Biochemist: The target is a LytR/AlgR family response regulator transcription factor from Butyricimonas, possibly just one domain of it: MNKIDNSIDHHDPFGFFVRQGDFQRKCYYSEILWVEADRCYSDIYRKGKSRISVVHPMASVEQMLPKEWFMRIHRSYIVNLRFVDGFVGNSVCIGEKMLPISAPYKENLYAYFHFLDSLRRKKCGNKS

The starting antibody Fv, numbered sequentially along each chain, is: VH: EVQLQESGPSLVKPSQTLSLTCSVTGDSITSNAWNWIRKFPGNKLEYMGYIDYEGSTGYNPSLESRISITRDTSKNQYYLQLNSVTTEDTATYFCARLNDNGAIDYWGQGTTLTVSS VL: QAVVTQESALTTSPGETVTLTCRSSTGAVTESNHANWVQEKPDHLFTGLIGGTSNRLPGVPARFSGSLIGDKAALTITGAQTEDEAIYFCALRFHKSDVFGGGTKLTVL

A model of the two together, with the target as the first chain:
């Protein structure tokens, strides 16, 4: 069976649409801070904008998120890796918000980031 | 078909802890979200809280200091614990399912609890 | 905390169209409130009708529809029937919790 070769497979690299009533609202990846599960709903938290709530479980929203930008860190949280600016205890920080990391996600999350204190320490001093 | 049934005491003294059980048949509590809702004398409904398919909970802010919802997936049951009850907690208590279309579709028949000295 | 307000009572006749409304004290009701409509018949018989503002549950008659009208959620019964006489509650979702309205007693004469 011959497949017709499409010269370019175009996907909108900037976001995806969610239906809210008769309106299709665009969710820009650059504005999404984290996604939070709430029962069978998902809340999409955005930088400088009100959150968007959808009647979709978080696993469905996760399918719309590029994996190079977003990672699930907890059964209830997906973070935008570009906005992670701290770690404390078993939590990531996005600004002043602390989001918990659960055990199944911890290794992959820490492996994504570079930690200076994980490197073999070079000595300070004079050459001998 | 999905059925929910509440069980527990009908009378509790003030300052004690209310404990109720919801038994679920026809669906697994490892899917959907599972709620406790109560109806007061005078016909006011109050959403109390939930436990979802992964075991995460959320509570009405007015109850958060004294409510706990837990589950036992092997028995397909979920539970309500309400601490330090007063006469204002006298109500009919319902368990109810929130489905993945965002609807509270199936309810138990309710169990009436009176808080009295 | 938000207060959700419904009409206390409405009267209609068989075959008429009736609309029940659900208002929030915090502002306009939006799709993010995921309005729910439930029916209560005698002896605490609750059944779900609508979730997510407009998603009619399987088995619910097509005469029931949910929508947003102006700043409110609405339940419309197109061609009311005598068995539709019941109390109808709306619930509006707020973060990880819901708030119920006071219920509307619908009489079908």
């Amino acid at each position: 069976m011959n497949k017709i070769d499409n010269s370019i497979d175009h996907h909108d690299p900037f976001g995806f649409f969610v239906r809210q009533g008769d309106f299709q609202r665009k969710c820009y990846y650059s504005e999404i801070l984290w996604v939070e599960a709430d029962r069978c709903y998902s809340d999409i938290y955005r930088k400088g904008k009100s959150r968007i709530s959808v009647v979709h479980p978080m696993a469905s929203v996760e399918q719309m998120l590029p994996k190079e930008w977003f990672m699930r860190i907890h059964r209830s949280y997906i973070v935008n890796l570009r906005f992670v600016d701290g770690f404390v205890g078993n939590s990531v920080c996005i600004g002043e918000k602390m989001l918990p990391i659960s055990a199944p996600y911890k290794e992959n999350l820490y492996a994504y980031f570079h930690f200076l204190d994980s490197l073999r320490r070079k000595k300070c001093g004079n050459k001998s | 078909e999905v059925q929910l049934q509440e069980s527990g005491p009908s009378l509790v003294k003030p300052s004690q802890t209310l404990s109720l059980t919801c038994s679920v048949t026809g669906d697994s509590i490892t899917s959907n979200a599972w709620n406790w809702i109560r109806k007061f004398p005078g016909n006011k409904l109050e959403y109390m809280g939930y436990i979802d398919y992964e075991g995460s909970t959320g509570y009405n802010p007015s109850l958060e200091s004294r409510i706990s919802i837990t589950r036992d997936t092997s028995k397909n049951q979920y539970y309500l614990q309400l601490n330090s009850v007063t006469t204002e907690d006298t109500a009919t208590y319902f368990c109810a399912r929130l489905n993945d279309n965002g609807a509270i579709d199936y309810w138990g028949q309710g169990t009436t609890l009176t808080v009295s000295s | 905390q938000a207060v959700v307000t419904q009409e206390s009572a409405l009267t209609t006749s068989p075959g008429e169209t009736v609309t029940l409304t659900c208002r929030s004290s915090t502002g306009a009701v939006t799709e993010s409130n995921h309005a729910n409509w439930v029916q209560e018949k005698p002896d605490h018989l609750f059944t779900g009708l609508i979730g997510g503002t407009s998603n009619r549950l399987p088995g619910v008659p097509a005469r029931f529809s949910g929508s947003l009208i102006g700043d409110k959620a609405a339940l419309t019964i197109t061609g009311a029937q005598t068995e539709d006489e019941a109390i109808y509650f709306c619930a509006l979702r707020f973060h990880k919790s819901d708030v119920f309205g006071g219920g509307t007693k619908l009489t079908v004469l």

Structural biologist: The structures are models, and every effect on binding is a prediction drawn from them, not a measurement.

Biochemist: What does VH A33N do? This CDR-H1 alanine rests against the target's R39.

Structural biologist: Predicted binding is essentially unchanged. Asparagine still lies against R39, so there seems to be room for it. VH E54 gains a salt bridge to target R75 and VL S32 engages target S53, without net benefit.

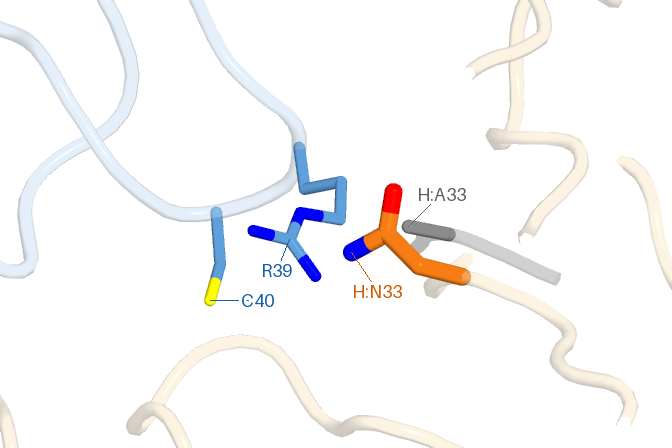
VH A33N beside target R39 and C40, with the old side chain gray, the new one orange and target residues blue. The close-ups each come from a single predicted structure, whose polar contacts are dashed; a bond that most other predictions lack is treated as absent in the text.

Biochemist: And VH G102S + VL D98Q? The CDR-H3 glycine grazes target Y41 and V55, while the CDR-L3 aspartate forms a salt bridge with target R39.

Structural biologist: That mutant scores far below the reference, still our starting design, and has no reliable pose. Serine may crowd a tight spot, or glutamine may suit R39 poorly; the effects can't be separated.

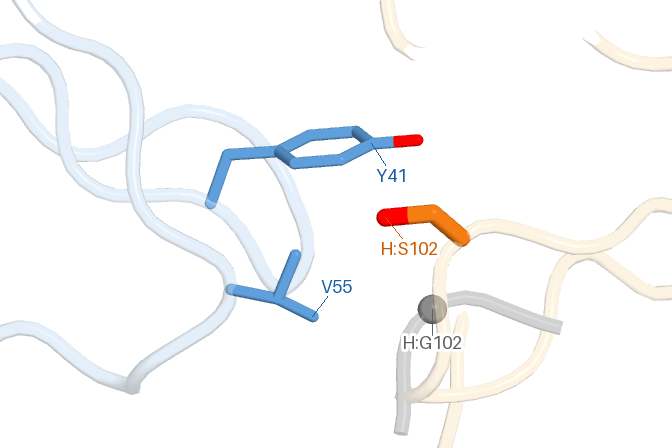
VH G102S with target Y41 and V55.

Biochemist: What about VL G52Y + VL D98W? G52, in CDR-L2, lightly brushes target V55, and D98 pairs with R39.

Structural biologist: Predicted binding is much weaker. The placement is too uncertain to read contacts from, but two large rings replacing small residues could well obstruct the fit.

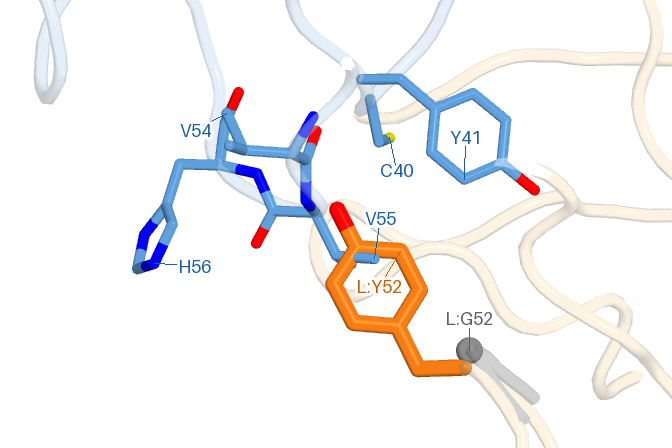
VL G52Y, laid onto the earlier design's pose, with target C40, Y41, V54, V55 and H56.

Biochemist: Take VH Y53V + VL G52I. The CDR-H2 tyrosine only skims target R39 and P57, as the glycine does V55.

Structural biologist: The predicted effect is negative, again without a dependable pose. Both mutants that enlarge VL G52 fare poorly, hinting at limited space there, though each carries another replacement.

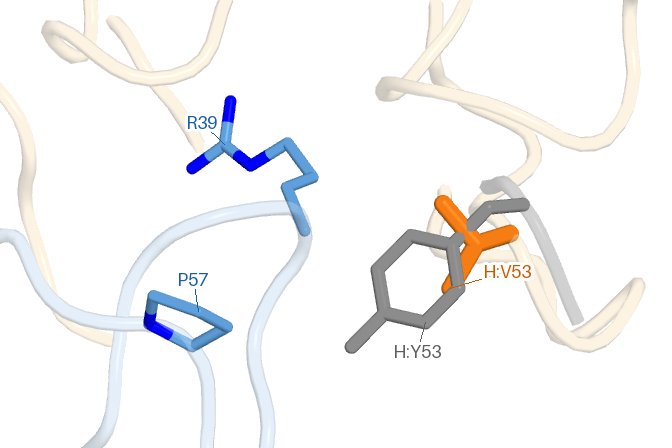
VH Y53V, laid onto the earlier design's pose, with target R39 and P57.

Biochemist: How about VH N99L + VL D98N? N99, in CDR-H3, makes marginal contact with target C40, and D98 has its salt bridge.

Structural biologist: It scores below the reference, and the model settles on no clear pose. Asparagine keeps aspartate's shape without its charge, but the greasy leucine could equally be responsible.

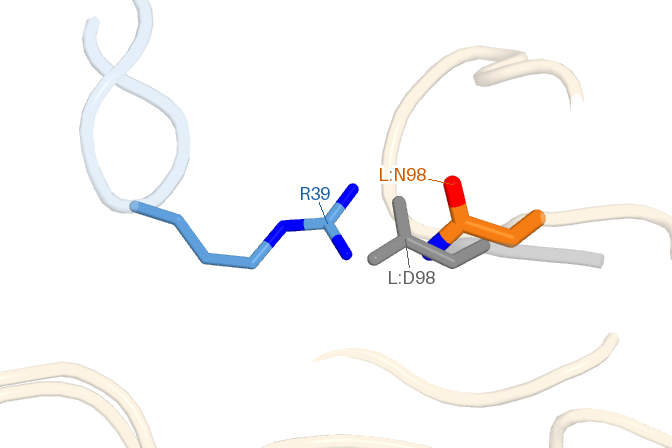
VL D98N with target R39.

Biochemist: What happens with VH Y53N alone, given the tyrosine's faint contact with R39 and P57?

Structural biologist: The predicted effect is neutral. Asparagine makes no lasting target contact, so the ring appears dispensable. That shifts suspicion toward VL G52I in the earlier pair, although valine here could behave differently.

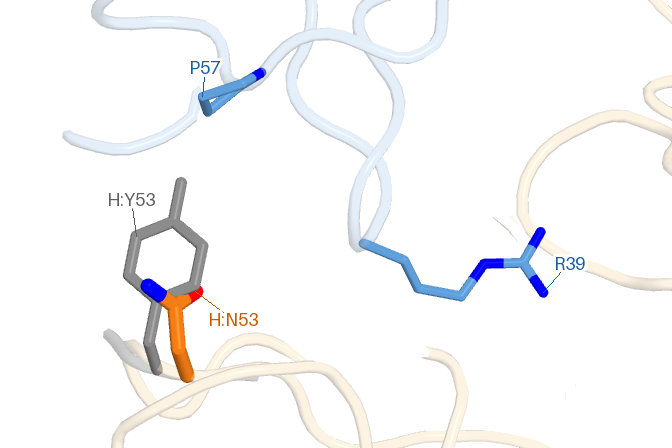
VH Y53N with target R39 and P57.

Biochemist: Consider VH D100N + VL N36G. The CDR-H3 aspartate just reaches target C40 and V55, and the CDR-L1 asparagine just reaches target Y41.

Structural biologist: Predicted binding is stronger, and this mutant becomes the reference. N100 lightly touches C40, V55 and now P57, G36 has no steady contact, and VL E31 loses a hydrogen bond to the target's G21 backbone. Those contacts don't explain the gain. Removing a charge beside a largely nonpolar patch might help, as might making room near Y41.

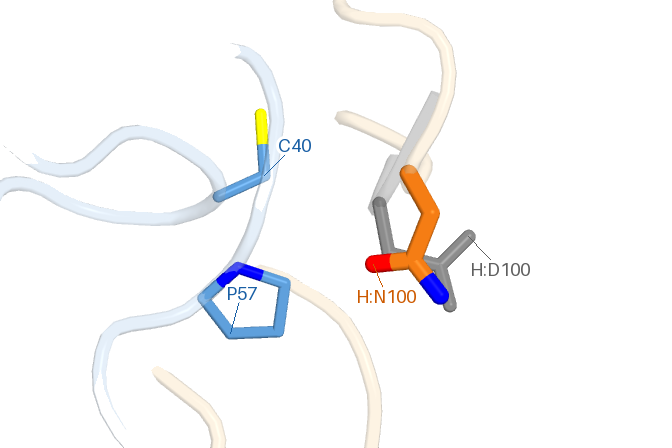
VH D100N with target C40 and P57.

Biochemist: What of VH G55N + VL S32N? The CDR-H2 glycine grazes target R75, and the CDR-L1 serine grazes target R51 and S53.

Structural biologist: This scores above the reference, so both replacements are carried forward too. N55 still hardly meets R75, but N32 packs against S53 and hydrogen-bonds to the backbone of R51 and S53. An amide can pair well with a strand's exposed edge, though neither replacement is isolated here.

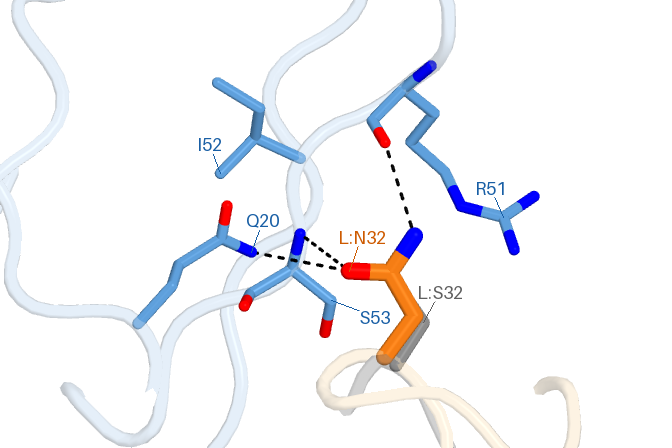
VL S32N with target Q20, R51, I52 and S53.

Biochemist: And VH D52G, where the CDR-H2 aspartate is in slight contact with target R39?

Structural biologist: Predicted binding holds level. Glycine makes no steady contact, and VH S56 trades its hydrogen bond to target R75 for packing. Despite its complementary charge, this aspartate apparently contributes little.

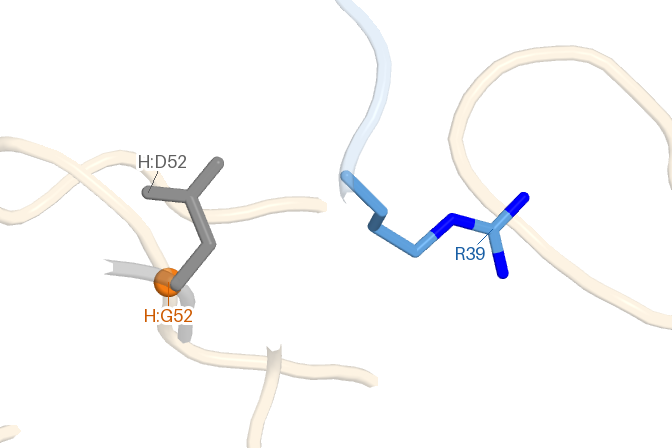
VH D52G with target R39.

Biochemist: What does VL N32T do? The asparagine has those backbone hydrogen bonds and packs against S53.

Structural biologist: It scores about even with the reference, which keeps N32. Threonine retains the packing but not the hydrogen bonds. Elsewhere, VH N100 settles against target P57 and VL E31 loses its packing with target Q20. So the bonds look optional, or their loss is offset, and I can't credit them with the earlier gain.

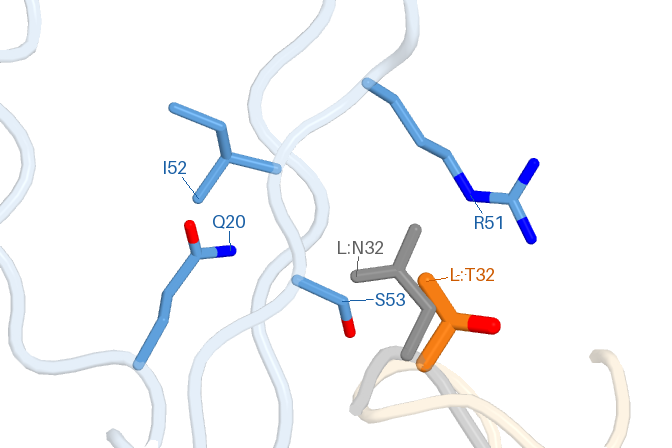
VL N32T with target Q20, R51, I52 and S53.

Biochemist: How does VH A33N + VH E54N fare? A33 lies against R39, and in this reference E54, in CDR-H2, forms a salt bridge with target R72.

Structural biologist: There is no appreciable predicted effect. N33 keeps the R39 contact, and N54 has a backbone hydrogen bond with target R75 in place of the salt bridge. A negative charge seems unnecessary there.

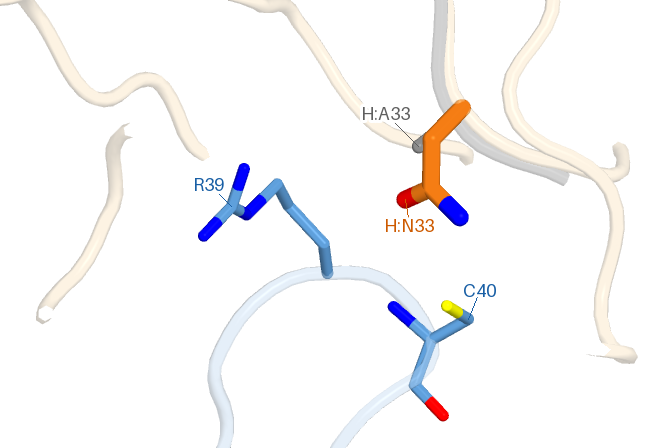
VH A33N with target R39 and C40.

Biochemist: Next is VH L98I + VL D98Y. The CDR-H3 leucine nestles against target R39, C40 and Y41, while the aspartate pairs with R39.

Structural biologist: The predicted effect is strongly negative. Isoleucine keeps only Y41. The tyrosine packs against R39 and Y41 and hydrogen-bonds to Y41, and VH G102 gains a backbone bond to Y41, but VL R93 stops packing against target D38. Isoleucine's earlier branch point or tyrosine's bulk may spoil the fit around R39, despite the added contacts.

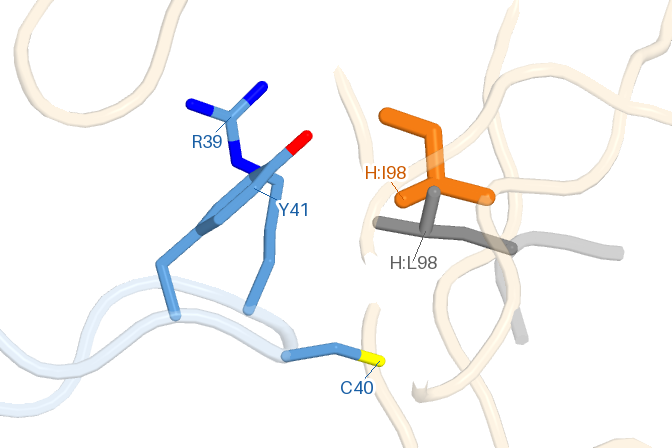
VH L98I with target R39, C40 and Y41.

Biochemist: And VL R93E + VL F94D, both in CDR-L3? R93 forms salt bridges with target D38 and D43, packs against D38 and Y41, and hydrogen-bonds to S53, though it sits near the positive R39 and R51. F94 makes a backbone hydrogen bond with R39.

Structural biologist: The mutant falls far below the reference. E93 keeps Y41 and gains a salt bridge to R51, but faces the like charges of D38 and D43, while D94 has no stable contact. VL K96 exchanges its backbone bond with D38 for a salt bridge to target E36, and VL H34 loses its packing with V55. Repulsion is a likely cause, though losing phenylalanine may also reshape the loop.

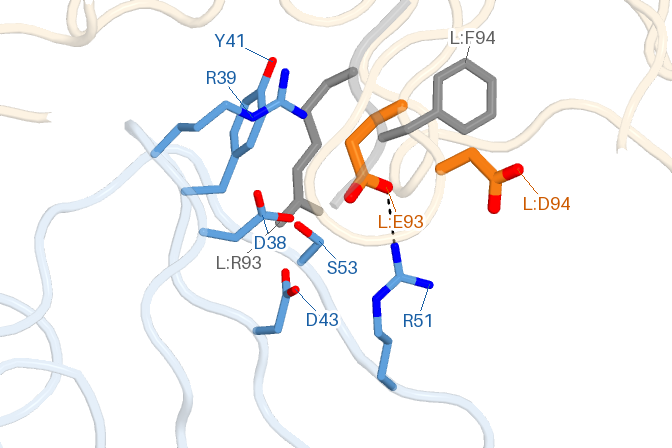
VL R93E + VL F94D with target D38, R39, Y41, D43, R51 and S53.

Biochemist: What about VL K96S? This CDR-L3 lysine lies against target D38 and makes a backbone hydrogen bond with it.

Structural biologist: Predicted binding is weaker. Serine makes no lasting contact, VL F94 and S97 lose their backbone bonds with R39, and VH Y53 loses packing with P57. I infer that the long lysine helps seat the whole loop, since a single replacement disturbs its neighbors' bonds too.

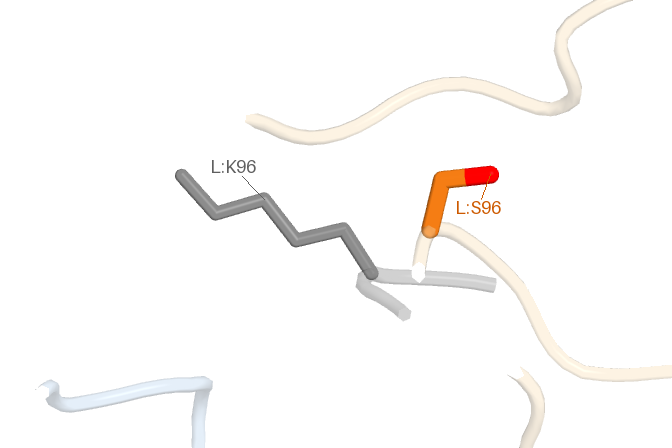
VL K96S, with the old binder laid onto the new pose and no target residue close enough to draw.

Biochemist: What does VL D98S do by itself to a position that forms a salt bridge with R39?

Structural biologist: It scores on a par with the reference, so aspartate stays. Serine hydrogen-bonds to R39, while VH Y53 loses packing with P57. A small polar partner apparently suffices. Lost charge alone therefore seems a poor explanation for the earlier D98 mutants, which all had larger residues than serine here and a second replacement.

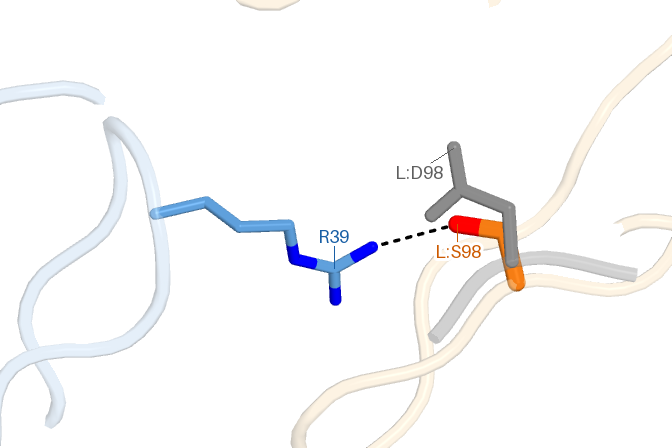
VL D98S with target R39.

Biochemist: And VL E31Y? In the current model, this CDR-L1 glutamate packs against target Q20 and hydrogen-bonds to the backbone of G21.

Structural biologist: The predicted effect is positive, making this the reference. Tyrosine gives up the hydrogen bond and lies against both Q20 and G21. Glycine leaves its backbone exposed, and a flat ring probably covers that surface better than a flexible, charged side chain.

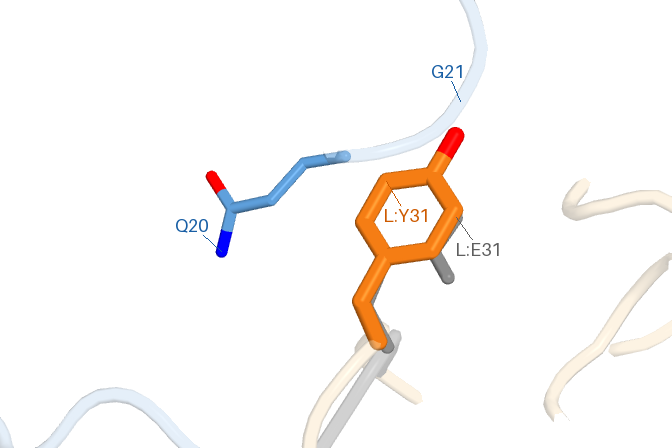
VL E31Y with target Q20 and G21.

Biochemist: Which design comes out best overall?

Structural biologist: That last mutant, which carries VH G55N + VH D100N + VL E31Y + VL S32N + VL N36G. Its predicted binding is much stronger than the starting design's, and its interface is modeled with confidence. Its sequence is: VH: EVQLQESGPSLVKPSQTLSLTCSVTGDSITSNAWNWIRKFPGNKLEYMGYIDYENSTGYNPSLESRISITRDTSKNQYYLQLNSVTTEDTATYFCARLNNNGAIDYWGQGTTLTVSS VL: QAVVTQESALTTSPGETVTLTCRSSTGAVTYNNHAGWVQEKPDHLFTGLIGGTSNRLPGVPARFSGSLIGDKAALTITGAQTEDEAIYFCALRFHKSDVFGGGTKLTVL

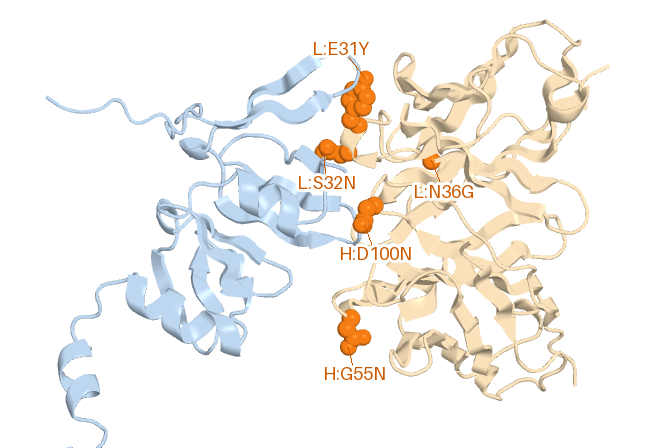
The whole final complex, with the target pale blue, the binder pale orange and side chains that differ from the start as orange spheres.

Biochemist: So what does this target want from a binder?

Structural biologist: The predictions favor a close fit around target D38, R39 and Y41. R39 is enclosed by VH A33, Y50 and L98, hydrogen-bonded by framework VH Y47 and the backbone of VL F94 and S97, and met by VL D98, where serine also serves. The acidic side favors long, positive residues: VL R93 for D38 and D43, and VL K96 against D38.

Farther out, VL H34 covers target Y41 and the stretch from S53 to V55, and VH E54 and S56 meet R75. The models favor an aromatic ring at VL 31 over Q20 and G21, and accept asparagine or threonine at VL 32. Asparagine at VH 55 and 100 and glycine at VL 36 belong to favorable pairs, without individual proof.

The predictions argue against shortening VL K96 to serine. With less certainty, because these replacements come in pairs, they also disfavor acidic residues at VL 93 and 94, bulk at VL 52 or 98, and disturbing VH L98, N99 or G102.